A tyrosine sits in a loop beside the strands of our target, a DUF3221 domain-containing protein from Bacillaceae, and both chains of our antibody Fv gather around its ring. Let's follow a ranked series of variants and see what this site prefers. Every structure and outcome here is a computed prediction, and none has been checked at the bench.

Here is the target: MKKYLIFSFILFFLLPTGCSVKGEYDIKGTVMEVESSSILVEDEKLGLIWLSLPDGTDGRDFEKGQSVTVWTDGKVRESYPLQGTALNIEIIK

And here is the starting antibody: VH: QVQLQQSGPRLVRPSQTLSLTCAISGDSSSSSAALQSWIRQSPSRGLEWLGRTVSFSSENNKYAVSVESRITVNPDTSRNQFTLQLNSVTPEDTALYYCARVLFLSRDGPPREYWGQGTLVTVSS VL: QSALTQPASVSGSPGQSITISCTGTSSDVGGYLRVHWYQQHPDKAPKVLLYEASERPSGVSSRFSGSKSGNTASLTISGLQAEDQADYHCQSYLDNNKYVFGGGTKLTVL

Predicted complex (target, then binder):
Amino acid sequence: MKKYLIFSFILFFLLPTGCSVKGEYDIKGTVMEVESSSILVEDEKLGLIWLSLPDGTDGRDFEKGQSVTVWTDGKVRESYPLQGTALNIEIIK
Amino acid sequence: QVQLQQSGPRLVRPSQTLSLTCAISGDSSSSSAALQSWIRQSPSRGLEWLGRTVSFSSENNKYAVSVESRITVNPDTSRNQFTLQLNSVTPEDTALYYCARVLFLSRDGPPREYWGQGTLVTVSS
Amino acid sequence: QSALTQPASVSGSPGQSITISCTGTSSDVGGYLRVHWYQQHPDKAPKVLLYEASERPSGVSSRFSGSKSGNTASLTISGLQAEDQADYHCQSYLDNNKYVFGGGTKLTVL
Repeated sequence: MKKYLIFSFILFFLLPTGCSVKGEYDIKGTVMEVESSSILVEDEKLGLIWLSLPDGTDGRDFEKGQSVTVWTDGKVRESYPLQGTALNIEIIK
Repeated sequence: QVQLQQSGPRLVRPSQTLSLTCAISGDSSSSSAALQSWIRQSPSRGLEWLGRTVSFSSENNKYAVSVESRITVNPDTSRNQFTLQLNSVTPEDTALYYCARVLFLSRDGPPREYWGQGTLVTVSS
Repeated sequence: QSALTQPASVSGSPGQSITISCTGTSSDVGGYLRVHWYQQHPDKAPKVLLYEASERPSGVSSRFSGSKSGNTASLTISGLQAEDQADYHCQSYLDNNKYVFGGGTKLTVL
């Protein structure tokens, strides 16, 4: 009992802010534009959002029309298009 | 500078297909993050968004519920234009039809939005 | 059909301020700052007047201002002038990335 509570508490503090557990994405959508440090994604609910990419990820490795799932830090700048930060991105198709 | 030039018939008979074309000049359609939309306007309904395509891709076309069973918006990269097809028209489809293109080139500035000149289409016998 | 409600008409005298409302739901106007305003003069296409509820494109007079609170966006025109006589339309997103306009407001300058 105490080990699981301590482990759960430590795991919670070690997770990045806004990071979902595997399988709980924040955004699912289509890549609409690519740049070296960001991609534009259209999410069904949010609409168009520019996503800053994590270090080591080059946006030019993505293509317009690809479907992606994205985990974010949960922060959105209210602009048009919206702006946010991707922590992880997976190509679906 | 970007300009949108519309073309198509001004009179269409009921049950036929309305086809309109929007030609883009002053912009490379395939190189920009953009939306290509059709909007119509009538005294009874005001402005009514009909549908759009994204960046000359047919993958995420969206259409208004009121017309989604009858409408297709098609990009044509080779001619730098996009089209509207609306099947099985009725007199209620009589309206001033506009095409529009929205460019997303800047994150901190306004999206650049361009409209065609409008085409008044009458649906009548 | 359109989900955004605007008054059908408003009027004002030169020099006055007027406000045009645009009411939607928590799923469109009440969401993120994605409400746009268009000005349309007779026989002309609509032109973007404000984007993101309150931002002015280059060349739009500071007499035009906008705000949003809850499910209602507002366009305010101060120092009303004769050339402001036009139709005004609001636009927002619906949840499934579809767009919606308001019914439009005819502004008459007396």

Numbering runs sequentially along each chain. I call antibody residues heavy or light, and all others belong to the target. Our tyrosine is Tyr80, flanked by Glu78, Ser79 and Pro81. The strands offer hydrophobic Met32, Leu48 and Trp50 among acidic Glu33, Glu35 and Glu42. Each design is built on the best so far, which I call the parent, and compared with it.

## Design 1: Three loops

We change heavy Ala33 to Lys, heavy Arg107 to Gly and light Asn97 to Asp. The alanine rests on Glu33. The arginine pairs with Glu35 and contacts Ser38, Trp50 and Gln83, while the asparagine meets Glu42, Asp43 and Gly47.

The prediction is a tie, so the parent stays. The antibody shifts, heavy Lys33 finds Trp50, and the heavy Gly107 backbone hydrogen-bonds to Arg77. Light Asp97 bonds to Tyr80 but lies near the like-charged Glu42. Gains and losses may cancel.

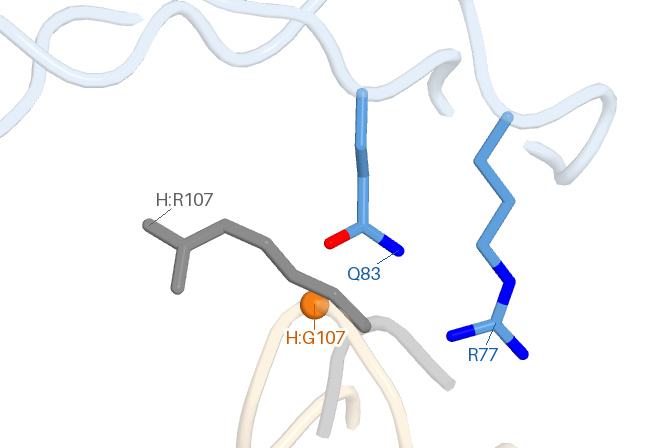
Heavy Arg107 to Gly, with the old residue gray, the new one orange, and target Arg77 and Gln83 blue. In every panel, a dashed line is a polar contact in that particular model; a bond that most other predictions lack is treated as absent in the text.

## Design 2: Glycines and a proline

Next come heavy Val54 to Gly, heavy Asn60 to Gly and heavy Arg107 to Pro. The valine and asparagine cover Met32, the asparagine also hydrogen-bonds to Thr30, and the arginine reaches Glu35 and Trp50.

This design comes out behind in the prediction. Neither glycine holds a contact, and proline keeps Trp50 and Gln83 without the salt bridge. Stripping several side chains' interactions at once probably costs too much.

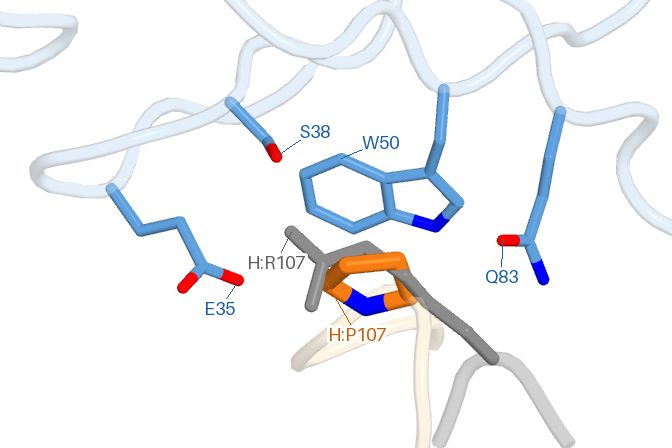
Heavy Arg107 to Pro, beside target Glu35, Ser38, Trp50 and Gln83.

## Design 3: Charge in CDR-H3

Now take heavy Pro110 to Glu and heavy Arg112 to Gln. Neither original residue has a lasting contact with the target.

The computed result is essentially unchanged. The replacements also stay off the surface, although heavy Arg107 loses its links to Glu35 and Ser38, which suggests those links are dispensable.

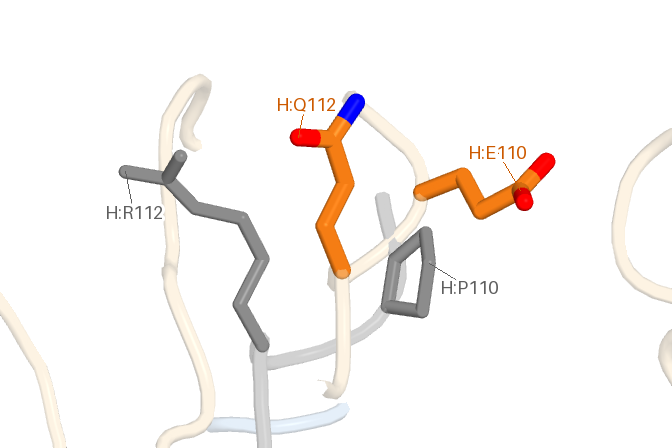
Heavy Pro110 to Glu and heavy Arg112 to Gln, with no target residue near enough to draw.

## Design 4: Two glutamates

We change heavy Glu59 to Gln and light Glu52 to His. The first glutamate only grazes Gly65. The second lies against Ser79 and hydrogen-bonds to the Tyr80 backbone.

The prediction puts this level with the parent. The glutamine makes no stable contact, and the histidine leans on Ser79 and Tyr80, perhaps a fair exchange for the hydrogen bond.

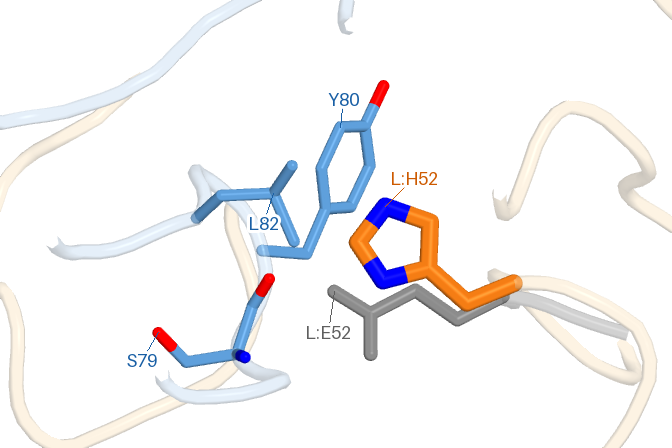
Light Glu52 to His, near target Ser79, Tyr80 and Leu82.

## Design 5: Across both chains

Here we have heavy Ser29 to Asn, light Pro57 to Ala and light Tyr93 to Arg. Only the tyrosine engages the target, resting against Tyr80.

This design comes out far ahead in the prediction, and all three mutations enter the parent. Light Arg93 forms a salt bridge with Glu78, and the pose shifts, bringing heavy Val54 and heavy Asn60 onto Glu42. A positive charge suits this acidic surface, and the other new residues remain out of contact. The arginine is therefore the likeliest cause, though it is never tested alone.

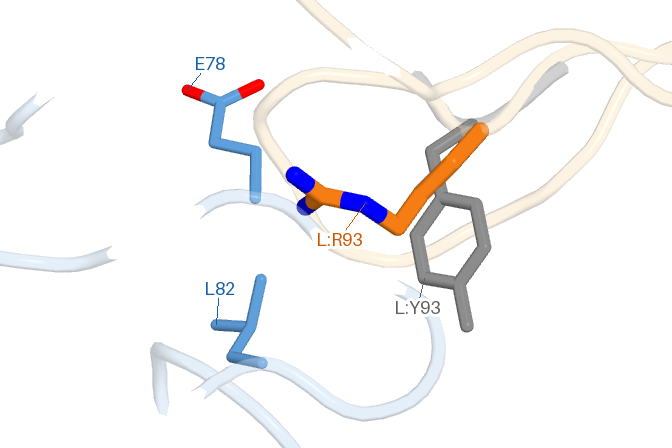
Light Tyr93 to Arg, with target Glu78 and Leu82.

## Design 6: CDR-H1 and CDR-H3

Consider heavy Ser31 to Asp, heavy Phe104 to Gly and heavy Leu105 to His. The phenylalanine nestles against Leu48, Tyr80 and Pro81, while the serine skims Lys64 and the leucine skims Glu35.

The combination is computed to be unfavorable. Heavy His105 reaches Ser79 and Tyr80 in a shifted pose, but the aspartate holds nothing and the glycine hardly meets the target. Losing the ring from that hydrophobic patch is the probable cost.

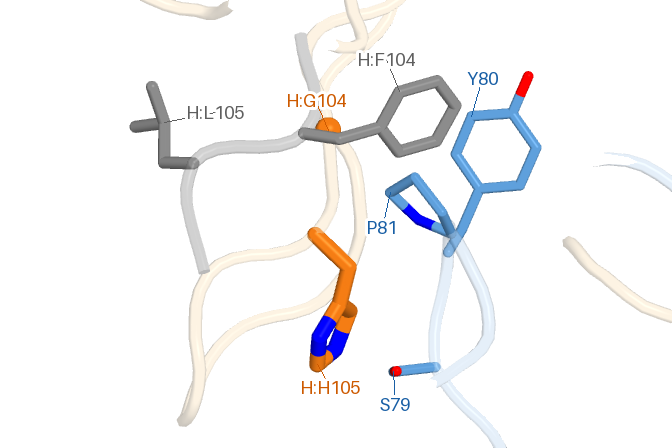
Heavy Phe104 to Gly and heavy Leu105 to His, by target Ser79, Tyr80 and Pro81.

## Design 7: Adding polar groups

What about heavy Ala33 to Gln, heavy Phe104 to Tyr and light Gly31 to His? The alanine's backbone bonds to Glu33, the phenylalanine occupies its hydrophobic patch, and the glycine brushes Glu78.

In the prediction, this falls far behind. Heavy Tyr104 keeps the ring's neighbors and even hydrogen-bonds to Tyr80, but heavy Gln33 lacks the backbone bond, the histidine finds no partner, and the pose moves. The hydroxyl or the longer glutamine may fit poorly, and we cannot separate them.

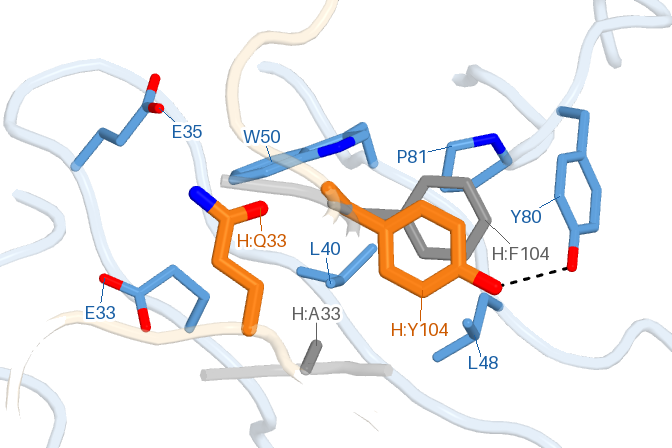
Heavy Phe104 to Tyr and heavy Ala33 to Gln, among target Glu33, Leu48, Tyr80 and Pro81.

## Design 8: Hydrophobic replacements

We make heavy Arg52 to Trp, heavy Ser106 to Val and heavy Arg107 to Leu. Heavy Arg52 forms a salt bridge with Glu42, the serine lightly touches Glu35 and Trp50, and heavy Arg107 contacts Glu35, Trp50 and Gln83.

These mutations are computed to be strongly unfavorable. The antibody cannot be placed reliably, so we have no new contacts to interpret. Removing the partner of Glu42 is one plausible explanation.

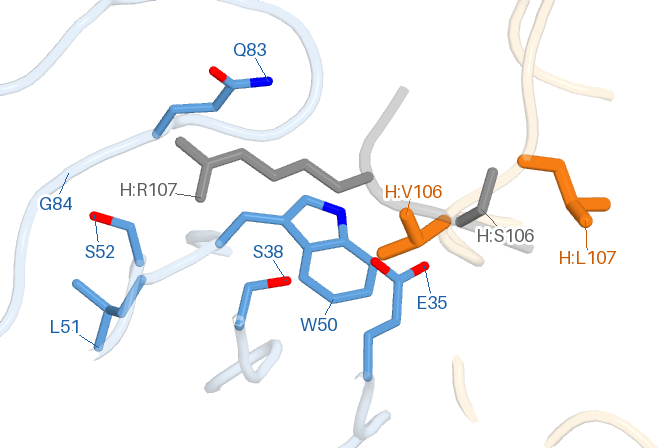
Heavy Arg107 to Leu and heavy Ser106 to Val, laid onto the parent's pose near target Glu35, Trp50 and Gln83.

## Design 9: Around Tyr80

Now it is heavy Phe104 to Leu, light Glu52 to Leu and light Asn97 to Tyr. The phenylalanine and glutamate both contact Tyr80, and the asparagine sits at the fringe of Lys45, Leu46 and Gly47.

The design lands behind its parent in the prediction. Heavy Leu104 touches Leu40, Leu48 and Pro81, light Leu52 keeps Ser79, and light Tyr97 meets Gly47. Neither leucine holds Tyr80, which may explain the decline.

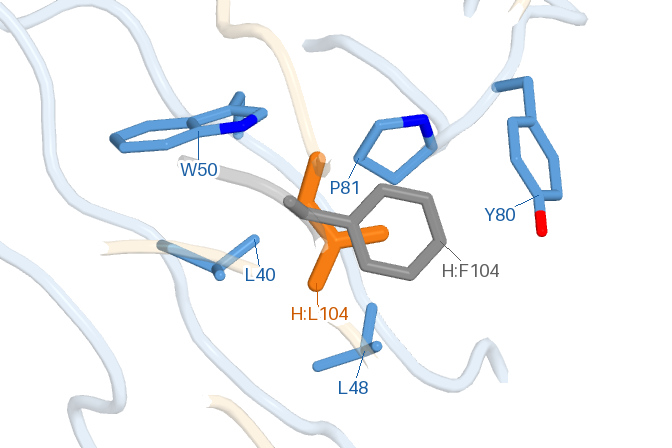
Heavy Phe104 to Leu, amid target Leu40, Leu48, Trp50, Tyr80 and Pro81.

## Design 10: Branched side chains

Try heavy Arg107 to Leu with heavy Pro111 to Ile. The arginine lies along Trp50 and hydrogen-bonds to Glu35 and Gln83, and the proline touches Tyr80.

We get a computed draw. The leucine still covers Trp50 and Gln83, and the isoleucine still meets Tyr80. Nonpolar packing seems enough to stand in for the original residues.

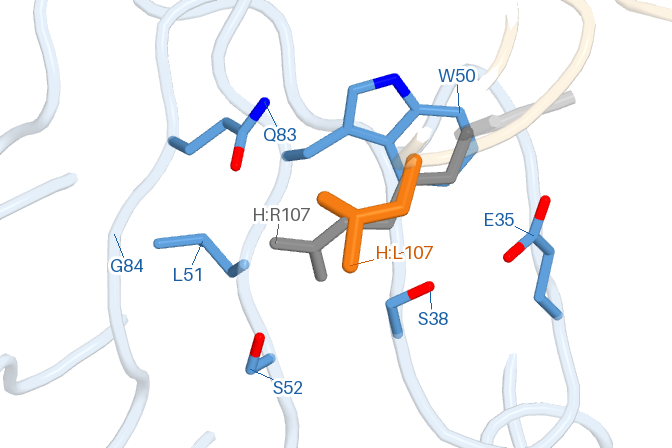
Heavy Arg107 to Leu, facing target Glu35, Trp50 and Gln83.

## Design 11: Alanine and histidine

The mutations are heavy Val54 to Ala and light Arg34 to His. In this parent, the valine contacts Glu42 and Leu48, and the arginine pairs with Glu78.

The prediction hardly moves. Heavy Ala54 settles on Met32, while light His34 bonds to the Ser79 backbone and touches Tyr80 and Leu82. Those contacts may make up for the salt bridge.

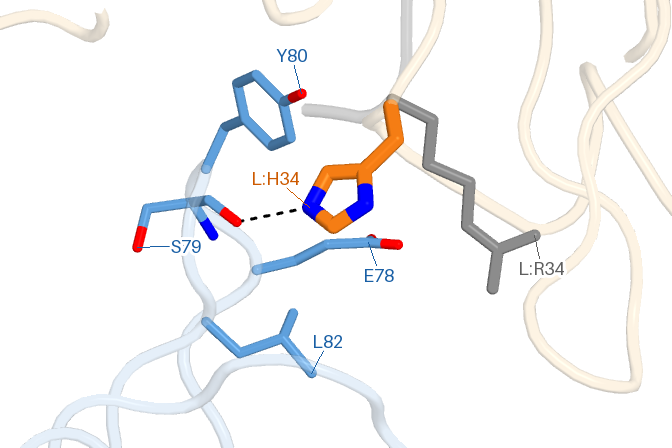
Light Arg34 to His, alongside target Glu78, Ser79, Tyr80 and Leu82.

## Design 12: Both CDR3 loops

We combine heavy Arg107 to Tyr, heavy Pro111 to Phe and light Arg93 to Val. The heavy arginine lies on Trp50 and Gln83, the proline rests on Tyr80, and the light arginine pairs with Glu78.

This one comes out far behind in the prediction. The new rings preserve that packing, but light Val93 loses Glu78 and scarcely reaches Tyr80. Together with design 5, this points to light Arg93, although the added bulk could also contribute.

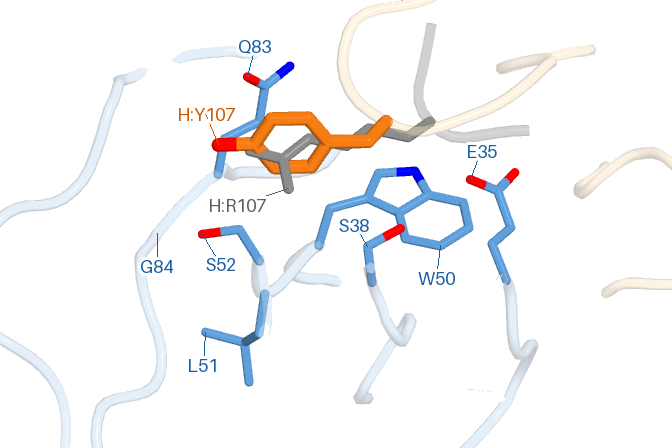
Heavy Arg107 to Tyr, near target Trp50, Ser52 and Gln83.

## Design 13: Two arginines

Now we pair heavy Arg107 to Leu with heavy Arg112 to Gln. The first arginine contacts Glu35, Trp50 and Gln83, and the second has no regular partner on the target.

The pair is computed to be favorable, and both mutations carry forward. The leucine covers Trp50 and bonds to Gln83 through its backbone, while the glutamine stays clear. As the pose shifts, heavy Phe56 meets Lys64 and Gly65, and heavy Lys62 pairs with Glu44. Each mutation has appeared in a tied design, so the benefit may come from how they reseat the antibody together.

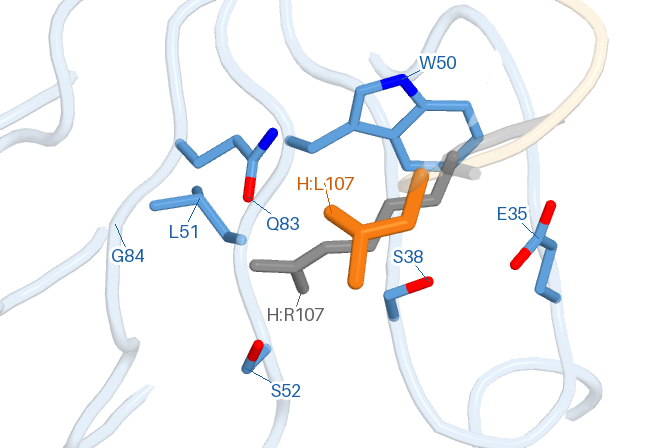
Heavy Arg107 to Leu, with target Glu35, Trp50 and Gln83.

## Design 14: Larger rings

Next are heavy Ala33 to Tyr, heavy Leu105 to Phe and light Tyr32 to Trp. The alanine bonds to Glu33, and the leucine just reaches Glu35. The tyrosine lies among Leu46, Glu78 and Leu82, hydrogen-bonding to the glutamate.

The computed effect is sharply unfavorable. Heavy Tyr33 touches Glu33 and Leu40, light Trp32 touches Leu46, Val76 and Glu78, and heavy Phe105 stays unengaged. The hydrogen bonds to Glu33 and Glu78 are gone, and extra bulk apparently does not repay them.

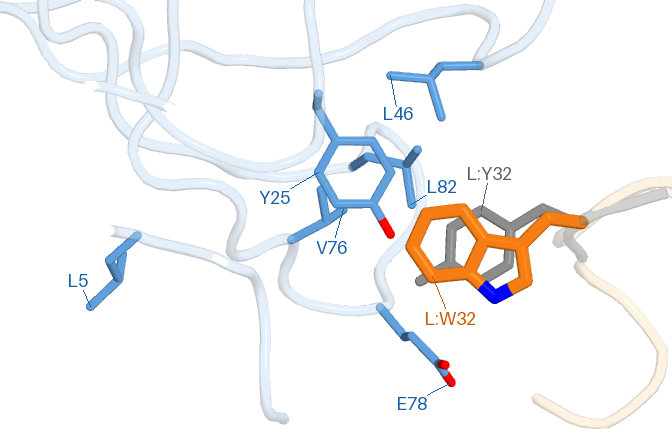
Light Tyr32 to Trp, among target Leu46, Val76, Glu78 and Leu82.

## Design 15: Along CDR-H3

We change heavy Leu107 to Arg, heavy Gly109 to Ile and heavy Pro110 to Glu. The leucine sits on Trp50 and Gln83, and the other two make no sustained contact.

This design comes out ahead in the prediction and becomes the parent. The restored arginine adds packing against Ser52 and hydrogen bonds to Glu35 and Gln83, and heavy Pro111 gains Pro81. The isoleucine and glutamate remain off the target but may reshape the loop, so the credit belongs to the set.

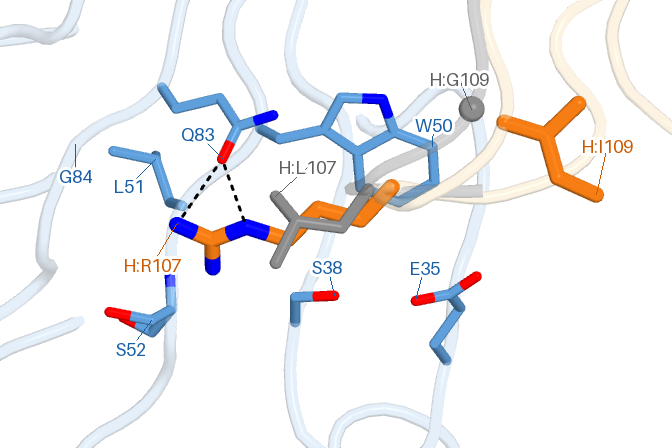
Heavy Leu107 to Arg and heavy Gly109 to Ile, shown with target Glu35, Trp50, Ser52 and Gln83.

## Design 16: An arginine on each chain

Take heavy Arg52 to Gly and light Arg34 to Tyr. The heavy arginine pairs with Glu42, and the light one now bonds to the Lys45 backbone.

The prediction leaves this design far behind. The antibody adopts a different pose, with the glycine out of contact and the tyrosine on Ser79. Since light Arg34 is replaceable in design 11, and design 8 also lacks heavy Arg52, I suspect the missing Glu42 salt bridge.

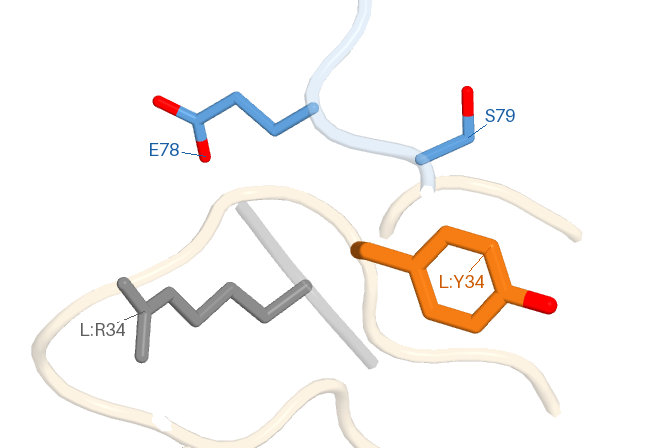
Light Arg34 to Tyr, beside target Glu78 and Ser79.

## Design 17: Loop and framework

Here we make heavy Ser106 to Phe and light Tyr51 to Val. The serine hydrogen-bonds to Glu35, and the framework tyrosine lies against Tyr80.

Together they are computed to be highly unfavorable. Heavy Phe106 meets Trp50 and light Val51 retains Tyr80, but the pose shifts and CDR-H1 loses its backbone bonds to Glu33 and Lys64. A large ring in place of a small polar residue may displace the heavy chain, and valine may cover Tyr80 less well.

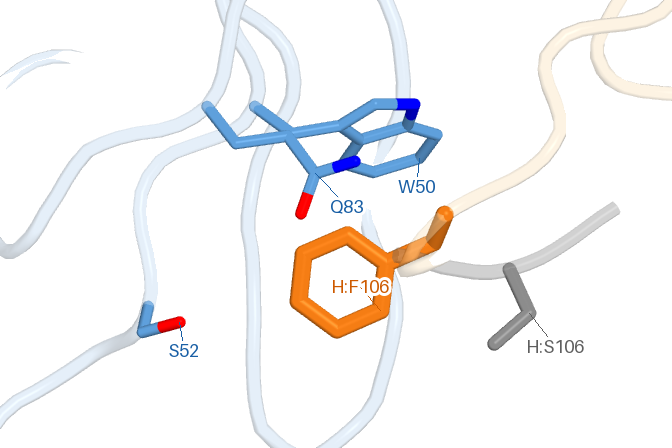
Heavy Ser106 to Phe, near target Trp50, Ser52 and Gln83.

## What this target wants

The best overall is design 15, far ahead of the start in the prediction and with a confidently modelled interface. It carries heavy Ser29 to Asn, heavy Gly109 to Ile, heavy Pro110 to Glu, heavy Arg112 to Gln, light Pro57 to Ala and light Tyr93 to Arg.

Its sequence is: VH: QVQLQQSGPRLVRPSQTLSLTCAISGDSNSSSAALQSWIRQSPSRGLEWLGRTVSFSSENNKYAVSVESRITVNPDTSRNQFTLQLNSVTPEDTALYYCARVLFLSRDIEPQEYWGQGTLVTVSS VL: QSALTQPASVSGSPGQSITISCTGTSSDVGGYLRVHWYQQHPDKAPKVLLYEASERASGVSSRFSGSKSGNTASLTISGLQAEDQADYHCQSRLDNNKYVFGGGTKLTVL

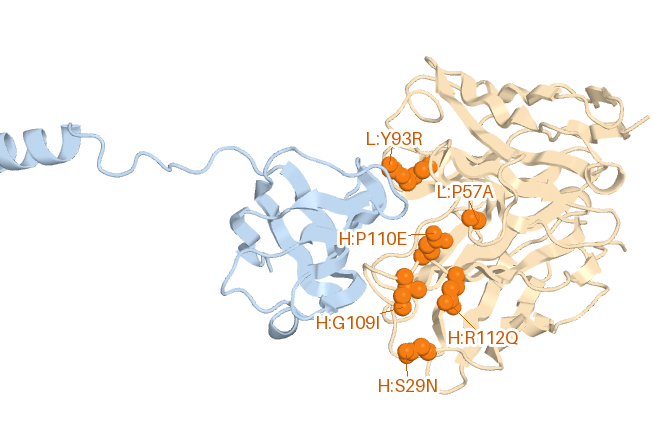
The final complex, with the target pale blue, the antibody pale orange, and side chains that differ from the start as orange spheres.

Because the mutations come in groups, lessons about single positions are inferences. The predictions favor enclosing Tyr80, with heavy Phe104 spanning it and Leu48, supported by heavy Pro111 and light Tyr51. They also favor arginine at heavy 52, opposite Glu42, and at light 93. Light Arg93 first pairs with Glu78 but ends up bonding to the Lys45 and Leu46 backbone, so its reach and hydrogen bonding may matter as much as its charge.

Nearby, the predictions favor the hydroxyl-bearing heavy Ser106 by Glu35 and light Tyr32 by Glu78. Heavy 107 is more forgiving, accepting arginine or leucine over Trp50. Heavy Ala33 suits its place against Glu33: designs with glutamine or tyrosine there fall far behind, although one with lysine ties.

What the predictions advise against is replacing heavy Phe104, removing heavy Arg52 or light Arg93, and trading the hydrogen bonds of heavy Ser106 or light Tyr32 for hydrophobic bulk.